The target is an IS110 family transposase from Gammaproteobacteria.

Target sequence: MTHKTDKSDAAMLSYYGEEQPQDIRLWQPEAPEVRELKSLMRRLSALEKDKQREHNRLESCEISDTSDRVRQSLHEMITVIEVEIEKLKQNIDEHINRHPPLKKNRQLLESIKGIGEVMSRELTYLFAAKRFKTAKQVAAYMGLIPKLKESGKIKGYTALSKTGPSHLRAKLYMAAVTAKQHNPDIRRQYERLLAAGKTKMSALGAAMRKLVQVCFGVVKNQSEFQVQTA

Starting binder sequence: DDDADDGFSPEERALQRELGKEVKPDFEAAGINFSDDDMYQLMFFGMMEFPSVEEMLEFFHAFSPFGLDALTLFRKFKRLHKRYLS

Computed backbone of the complex, before any changes:
Amino acid sequence: MTHKTDKSDAAMLSYYGEEQPQDIRLWQPEAPEVRELKSLMRRLSALEKDKQREHNRLESCEISDTSDRVRQSLHEMITVIEVEIEKLKQNIDEHINRHPPLKKNRQLLESIKGIGEVMSRELTYLFAAKRFKTAKQVAAYMGLIPKLKESGKIKGYTALSKTGPSHLRAKLYMAAVTAKQHNPDIRRQYERLLAAGKTKMSALGAAMRKLVQVCFGVVKNQSEFQVQTA
Amino acid sequence: DDDADDGFSPEERALQRELGKEVKPDFEAAGINFSDDDMYQLMFFGMMEFPSVEEMLEFFHAFSPFGLDALTLFRKFKRLHKRYLS
Repeated sequence: MTHKTDKSDAAMLSYYGEEQPQDIRLWQPEAPEVRELKSLMRRLSALEKDKQREHNRLESCEISDTSDRVRQSLHEMITVIEVEIEKLKQNIDEHINRHPPLKKNRQLLESIKGIGEVMSRELTYLFAAKRFKTAKQVAAYMGLIPKLKESGKIKGYTALSKTGPSHLRAKLYMAAVTAKQHNPDIRRQYERLLAAGKTKMSALGAAMRKLVQVCFGVVKNQSEFQVQTA
Repeated sequence: DDDADDGFSPEERALQRELGKEVKPDFEAAGINFSDDDMYQLMFFGMMEFPSVEEMLEFFHAFSPFGLDALTLFRKFKRLHKRYLS
């Protein structure tokens, strides 16, 4: 396991001979509001995974002749998890709203047709927690970079990488389908690619990447997305 | 429908279409008004990215934040999967 050396080395340098080393400012820990958002989002992810596991168990019960008591316990646990998920979503939203930089980023993201509260929450967290320099880096993180395979059945687009966050990618796909209906820039690209002979899946993959570019752009530039007419 | 070589059999494409029609009312109840073609493409994406029966539950869980009930969608998928793909 490789460890990055960042904080301990910088801390030792900061107090050599009463100087204020500039390296220490480059190695600052995350802002407290970002650290808190990360904790809340990680907890949300854990609860959603727990809910998925309980659903898997409930489906196993529906196949086998399982005790009614066990089935009722599973349903009760799912209800408890759902209540906690809703409380946590509210806490996350309140946290974002209390911190102007986070609130502004979420508003910028929601200005994009196709990006609703689900995707804006995810991306507000992602862009606060990661220091992406380019939209290509965001797309790579999400596993949106096509792999070329000779045995692949979809021309010009292969299966997305399984190493990215699969849940975020699925949510982005939902957003891309919405965007190709309601976002003129995404719709125009989608239709152009189909007219050029691309498969629908390839065109939707491109829409997902374009949507990520637009989302990254509004946050990086701190300006709302402007629909291009041509 | 589309004749592109997408790696799915006619039975799999029929499953994707029928599942799209079957879950469309669930999407509409959640406020999501996709066309029949969009629903078909979403199911196509799901089966492409989540190719096992068990993985499709994972796919549907990603949509719970949109107000969709993953278990309801998955049970519809399993019933149709058995009908079309045995």

All structures and outcomes here are computed predictions, not measurements.

The first candidate, P65A+F74Y, ranks higher than the start and becomes the running best. In binder helix 3, P65 lies against the target's V118 and K171, whereas alanine touches only V118. In helix 4, tyrosine meets the target's E59 as phenylalanine does. Elsewhere, binder I32 reaches target M174, and binder H61 loses its hydrogen bond and packing with target H55. Removing proline may relax the helix, but neither swap can be credited alone.

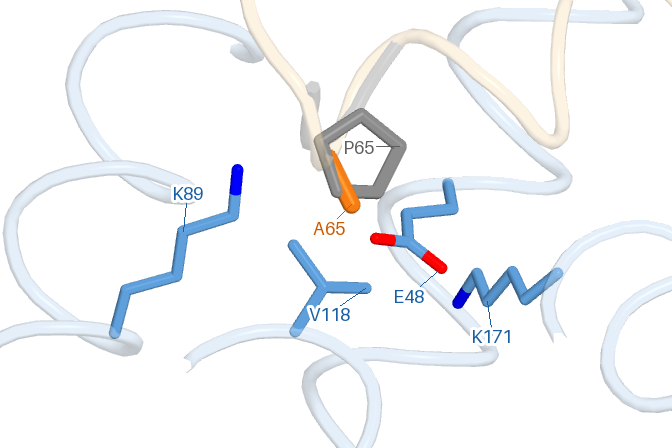
P65A, with the old side chain in gray, the new one in orange, and target E48, K89, V118 and K171 in blue. Each close-up shows one of several predicted models, with close polar atoms joined by dashes; some don't hold up in repeat predictions, and the text doesn't count them.

E58D ranks far lower than the running best and is dropped. This helix 3 glutamate rests against the target's Q52 and H167, while the shorter aspartate forms a salt bridge with target K49. Binder Q41 also loses its backbone hydrogen bond with target Y173, and binder F45 leaves target A170. The new pairing, or aspartate's poorer fit in a helix, may shift the binder enough to disturb helix 2.

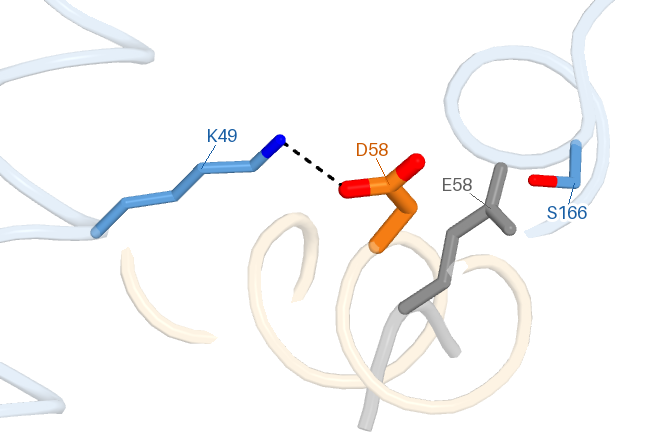
E58D near target K49 and S166, with the old binder laid onto the new pose.

Swapping F44V is expected to help, and it joins the running best. Both side chains reach from helix 2 to the target's M201, so the contacts do not explain the gain. A smaller hydrophobic group may simply sit more comfortably against the methionine.

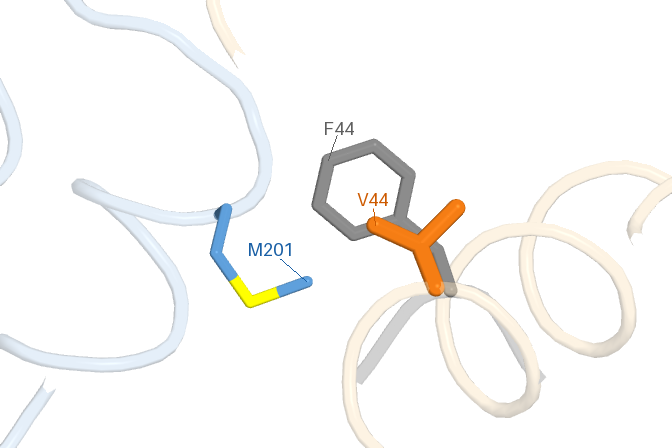
F44V beside target M201.

With D5N, the ranking hardly moves, and the running best stays. The aspartate, in a loop near the binder's N terminus, touches target K155, while asparagine finds no lasting partner. That contact appears to contribute little.

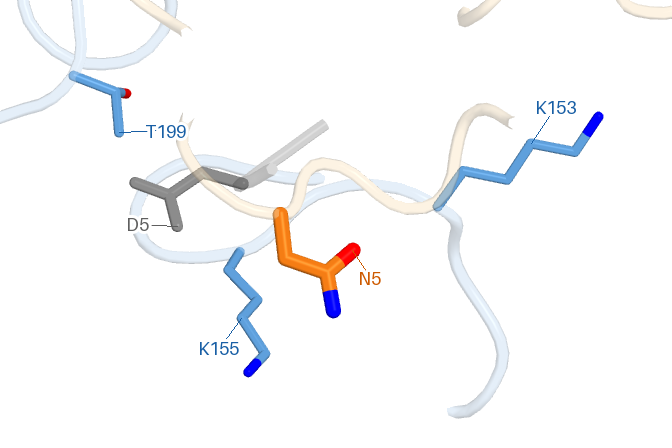
D5N with target K153, K155 and T199.

Q41E+E58K is expected to hurt greatly and is set aside. In the running best, Q41 in helix 2 makes a backbone hydrogen bond with target Y173 and lies along target K200, while binder E58 touches target Q52. The candidate cannot be placed reliably on the target. Glutamate lacks glutamine's side-chain hydrogen bond donor, and lysine reverses the charge at position 58, so either swap could be responsible.

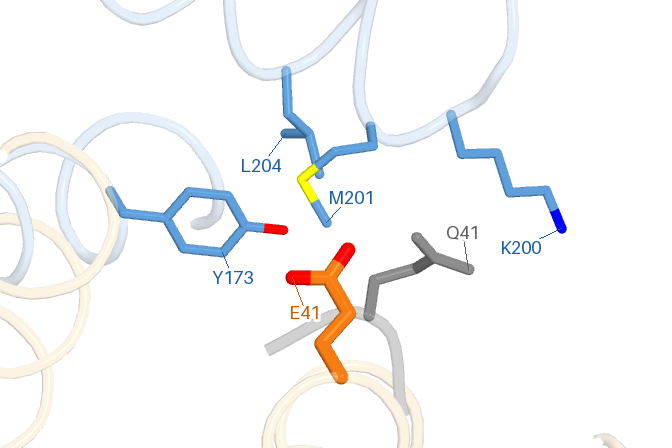
Q41E laid onto the earlier design's pose, among target Y173, K200, M201 and L204.

The pair A30H+F66H ranks far lower, leaving the running best in place. A30 in helix 1 has no consistent target partner, but F66 in helix 3 nestles among the target's V118, K171 and M174. The new binding geometry is uncertain. Putting a polar histidine into that largely hydrophobic patch is a plausible cost, although A30H may contribute too.

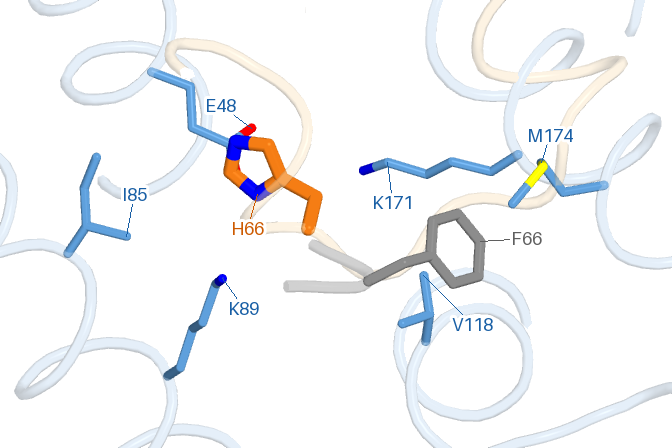
F66H overlaid on the earlier pose, with target residues including V118, K171 and M174.

D37T is expected to hurt substantially and is not kept. From helix 2, the aspartate lies against target K200 and forms a salt bridge with it. With threonine, no dependable arrangement of the complex emerges. The negative charge probably matters, and a β-branched residue may also suit the helix poorly.

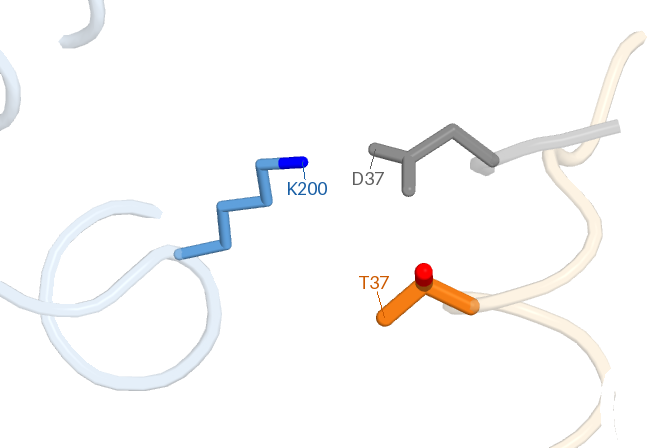
D37T facing target K200, shown on the earlier design's pose.

Candidate F63L ranks higher and takes over as the running best. Phenylalanine in helix 3 contacts the target's A170 and M174, while leucine keeps only M174, and binder I32 withdraws from that methionine. These losses offer no direct explanation. Leucine may fit the space better while keeping it hydrophobic, a reminder that more contact need not mean a better design.

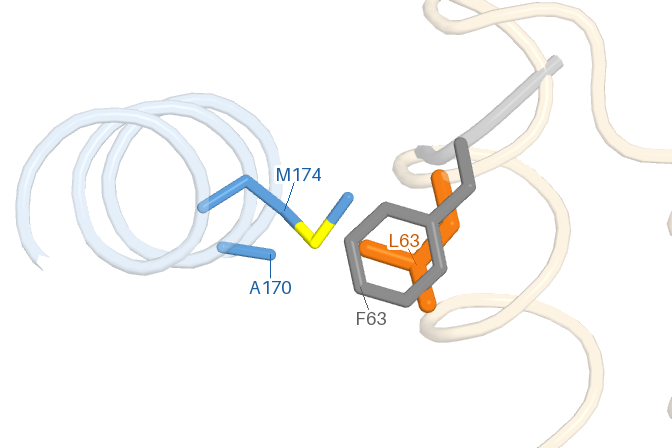
F63L next to target A170 and M174.

K78H ranks about level with the running best, so lysine stays. In helix 4, K78 leans on target E59 and forms a salt bridge to it, whereas histidine makes no persistent contact. This bridge seems dispensable, perhaps because binder R75 pairs with the same glutamate.

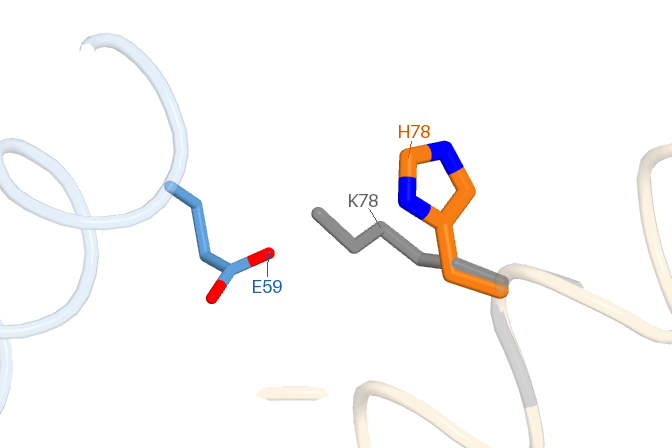
K78H and target E59.

About one helical turn away, R75Y ranks much lower and is discarded. Arginine offers target E59 both packing and a complementary charge, and the tyrosine candidate has no trustworthy placement. A neutral ring cannot replace the salt bridge, and the comparison with K78H suggests that R75 is the more important partner for this glutamate.

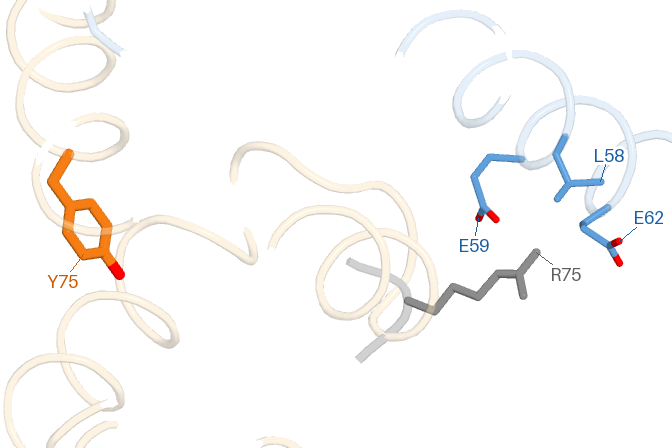
R75Y superimposed on the earlier pose, near target L58, E59 and E62.

The M48E swap is expected to hurt badly, and the running best holds. Binder M48 in helix 2 lies against target M201, which binder V44 and F45 also touch. With glutamate, the prediction does not settle on a clear complex. The likely cause is the cost of pushing a charge into a hydrophobic cluster, away from water.

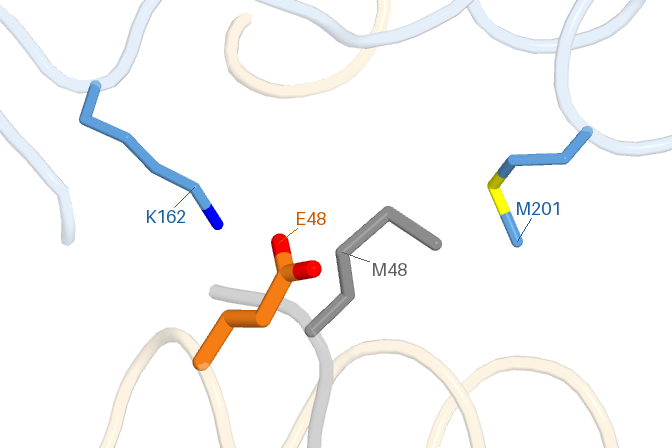
M48E on the earlier design's pose, with target K162 and M201.

L63K ranks far below the running best, so leucine remains. It covers target M174 from helix 3, whereas the lysine candidate's position on the target is unresolved. Phenylalanine and leucine both support a complex, which suggests that this site accepts different nonpolar shapes but resists a charged end.

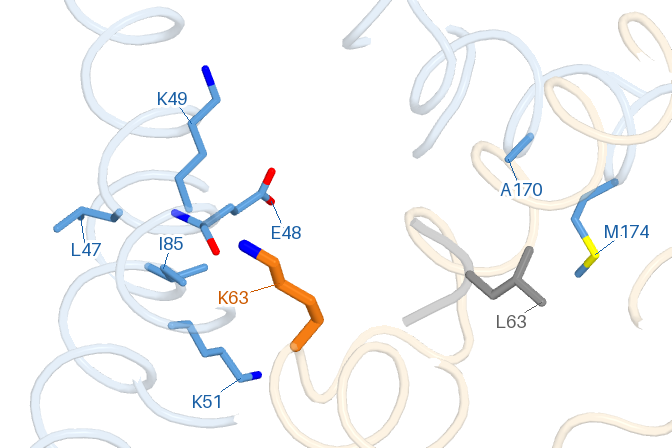
L63K laid onto the earlier pose, with target residues including E48, K51, A170 and M174.

Together, D38Y+K78N are expected to hurt severely, and neither is carried forward. D38 in helix 2 touches target V177, forms a salt bridge with target K180 and hydrogen bonds to target Q181, while binder K78 pairs with target E59. The candidate's own contacts cannot be read with confidence. Since K78H gives up its bridge at little cost, suspicion falls on the bulky, uncharged tyrosine at 38, though that swap is not tested alone.

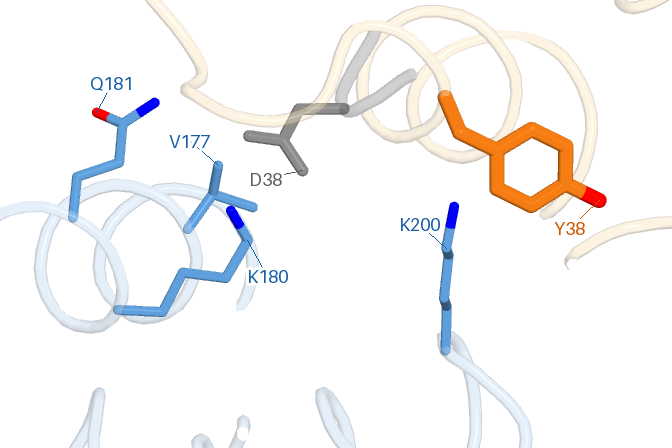
D38Y overlaid on the earlier pose, near target V177, K180, Q181 and K200.

H61N is expected to make little difference and is not adopted. Histidine in helix 3 sits against the target's K51 and Q52, while asparagine hydrogen bonds to target Q52 and H55. Binder I32 regains target M174, and binder R75 loses its packing against target E59. The gains and losses may roughly cancel, especially as new hydrogen bonds must compete with water.

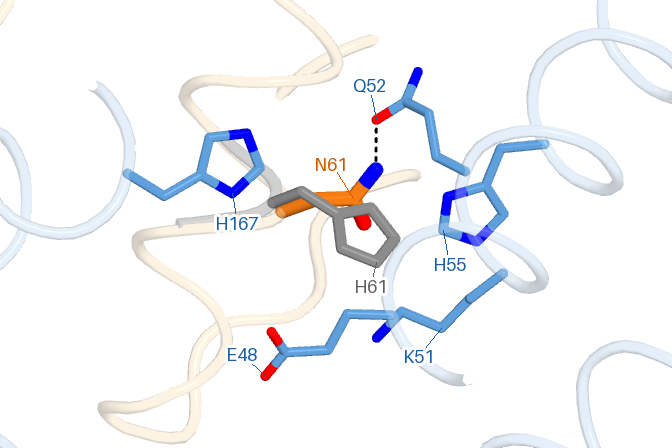
H61N among target E48, K51, Q52, H55 and H167.

For E58A, the ranking is essentially unchanged, and the running best is retained. Glutamate rests on target Q52, which alanine only grazes. Position 58 evidently needs neither a long side chain nor a charge, so the penalty for E58D probably reflects something aspartate introduces.

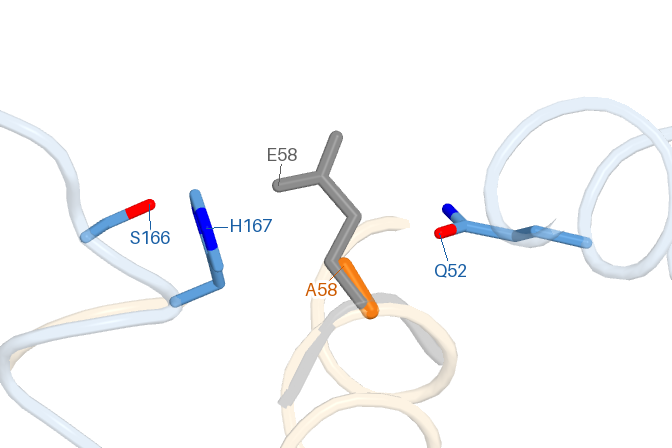
E58A with target Q52, S166 and H167.

H61E ranks alongside the running best without replacing it. Like histidine, glutamate touches target Q52, but it also forms a salt bridge with target K51 and a hydrogen bond with target H55. The cost of stripping water from the carboxylate may offset these attractive pairings.

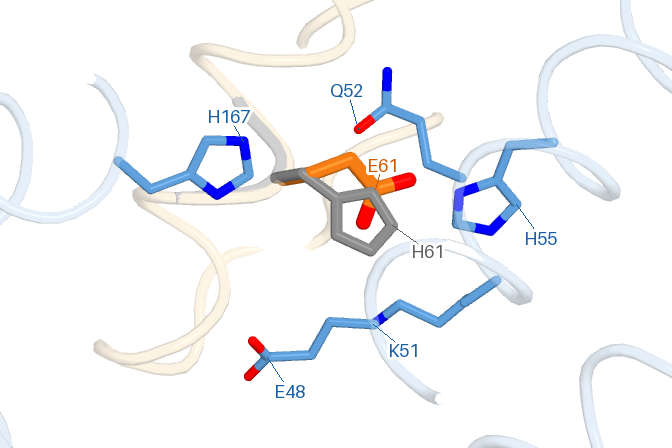
H61E surrounded by target E48, K51, Q52, H55 and H167.

E49Y+E58L is expected to be about neutral, so the running best stands. Binder E49 in helix 2 forms salt bridges with target K162 and R169. Tyrosine instead lies against target L160 and K162 and hydrogen bonds to the L160 backbone. Leucine at 58 preserves the contact with target Q52. Meanwhile, binder F50 gains target A170, and binder L57 parts from target H55 and N56. This looks like an even trade, although the swaps could be masking each other's effects.

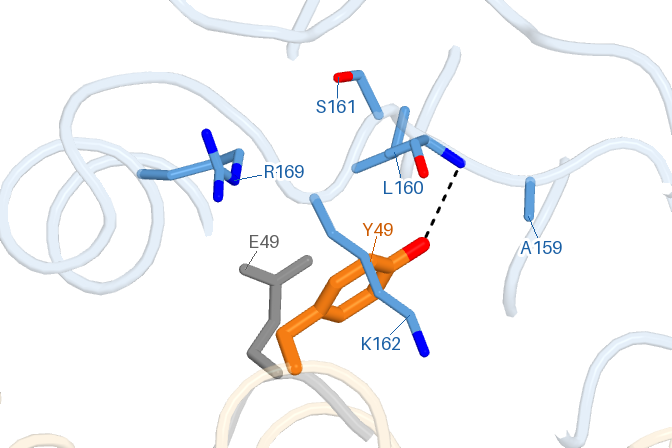
E49Y beside target A159, L160, S161, K162 and R169.

The best design overall carries F44V+F63L+P65A+F74Y. It ranks far higher than the start, and its interface is predicted with confidence.

Final binder sequence: DDDADDGFSPEERALQRELGKEVKPDFEAAGINFSDDDMYQLMVFGMMEFPSVEEMLEFFHALSAFGLDALTLYRKFKRLHKRYLS

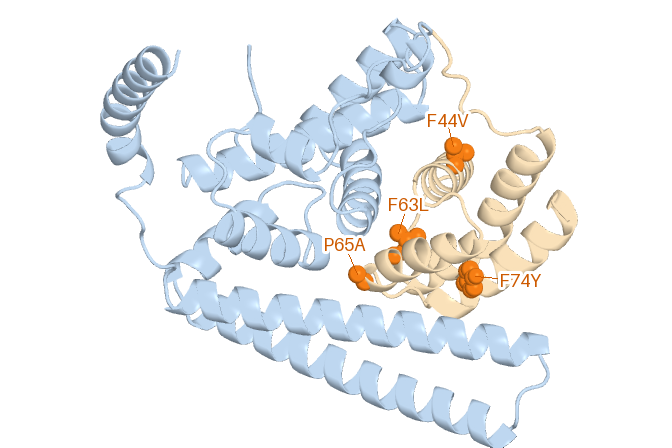
The whole final complex, with the target in pale blue, the binder in pale orange, and the side chains changed by F44V+F63L+P65A+F74Y as orange spheres.

Against this target, the predictions favor a hydrophobic center flanked by specific polar pairings. Binder F27, F34, L42, F45, F59, L63 and F66 cover the target surface around A170, Y173, M174 and V177, while binder V44, F45 and M48 gather around target M201. These positions appear best kept nonpolar, and larger is not always better: valine at 44 and leucine at 63 each outrank phenylalanine. Alanine at 65 and tyrosine at 74 are favored as a pair.

Around that center, the predictions favor aspartate at binder position 37 for target K200 and arginine at 75 for target E59. Keeping binder D38 for target K180 and Q181, and binder Q41 for target Y173, also looks prudent, though the evidence for these, as for F66, comes from paired swaps. Binder positions 5, 61 and 78 accept the single swaps tried, 58 accepts alanine, and E49Y+E58L is tolerated. The changes to avoid are a charge in the hydrophobic contacts at 48 or 63, loss of the charged side chain at 37 or 75, and aspartate at 58.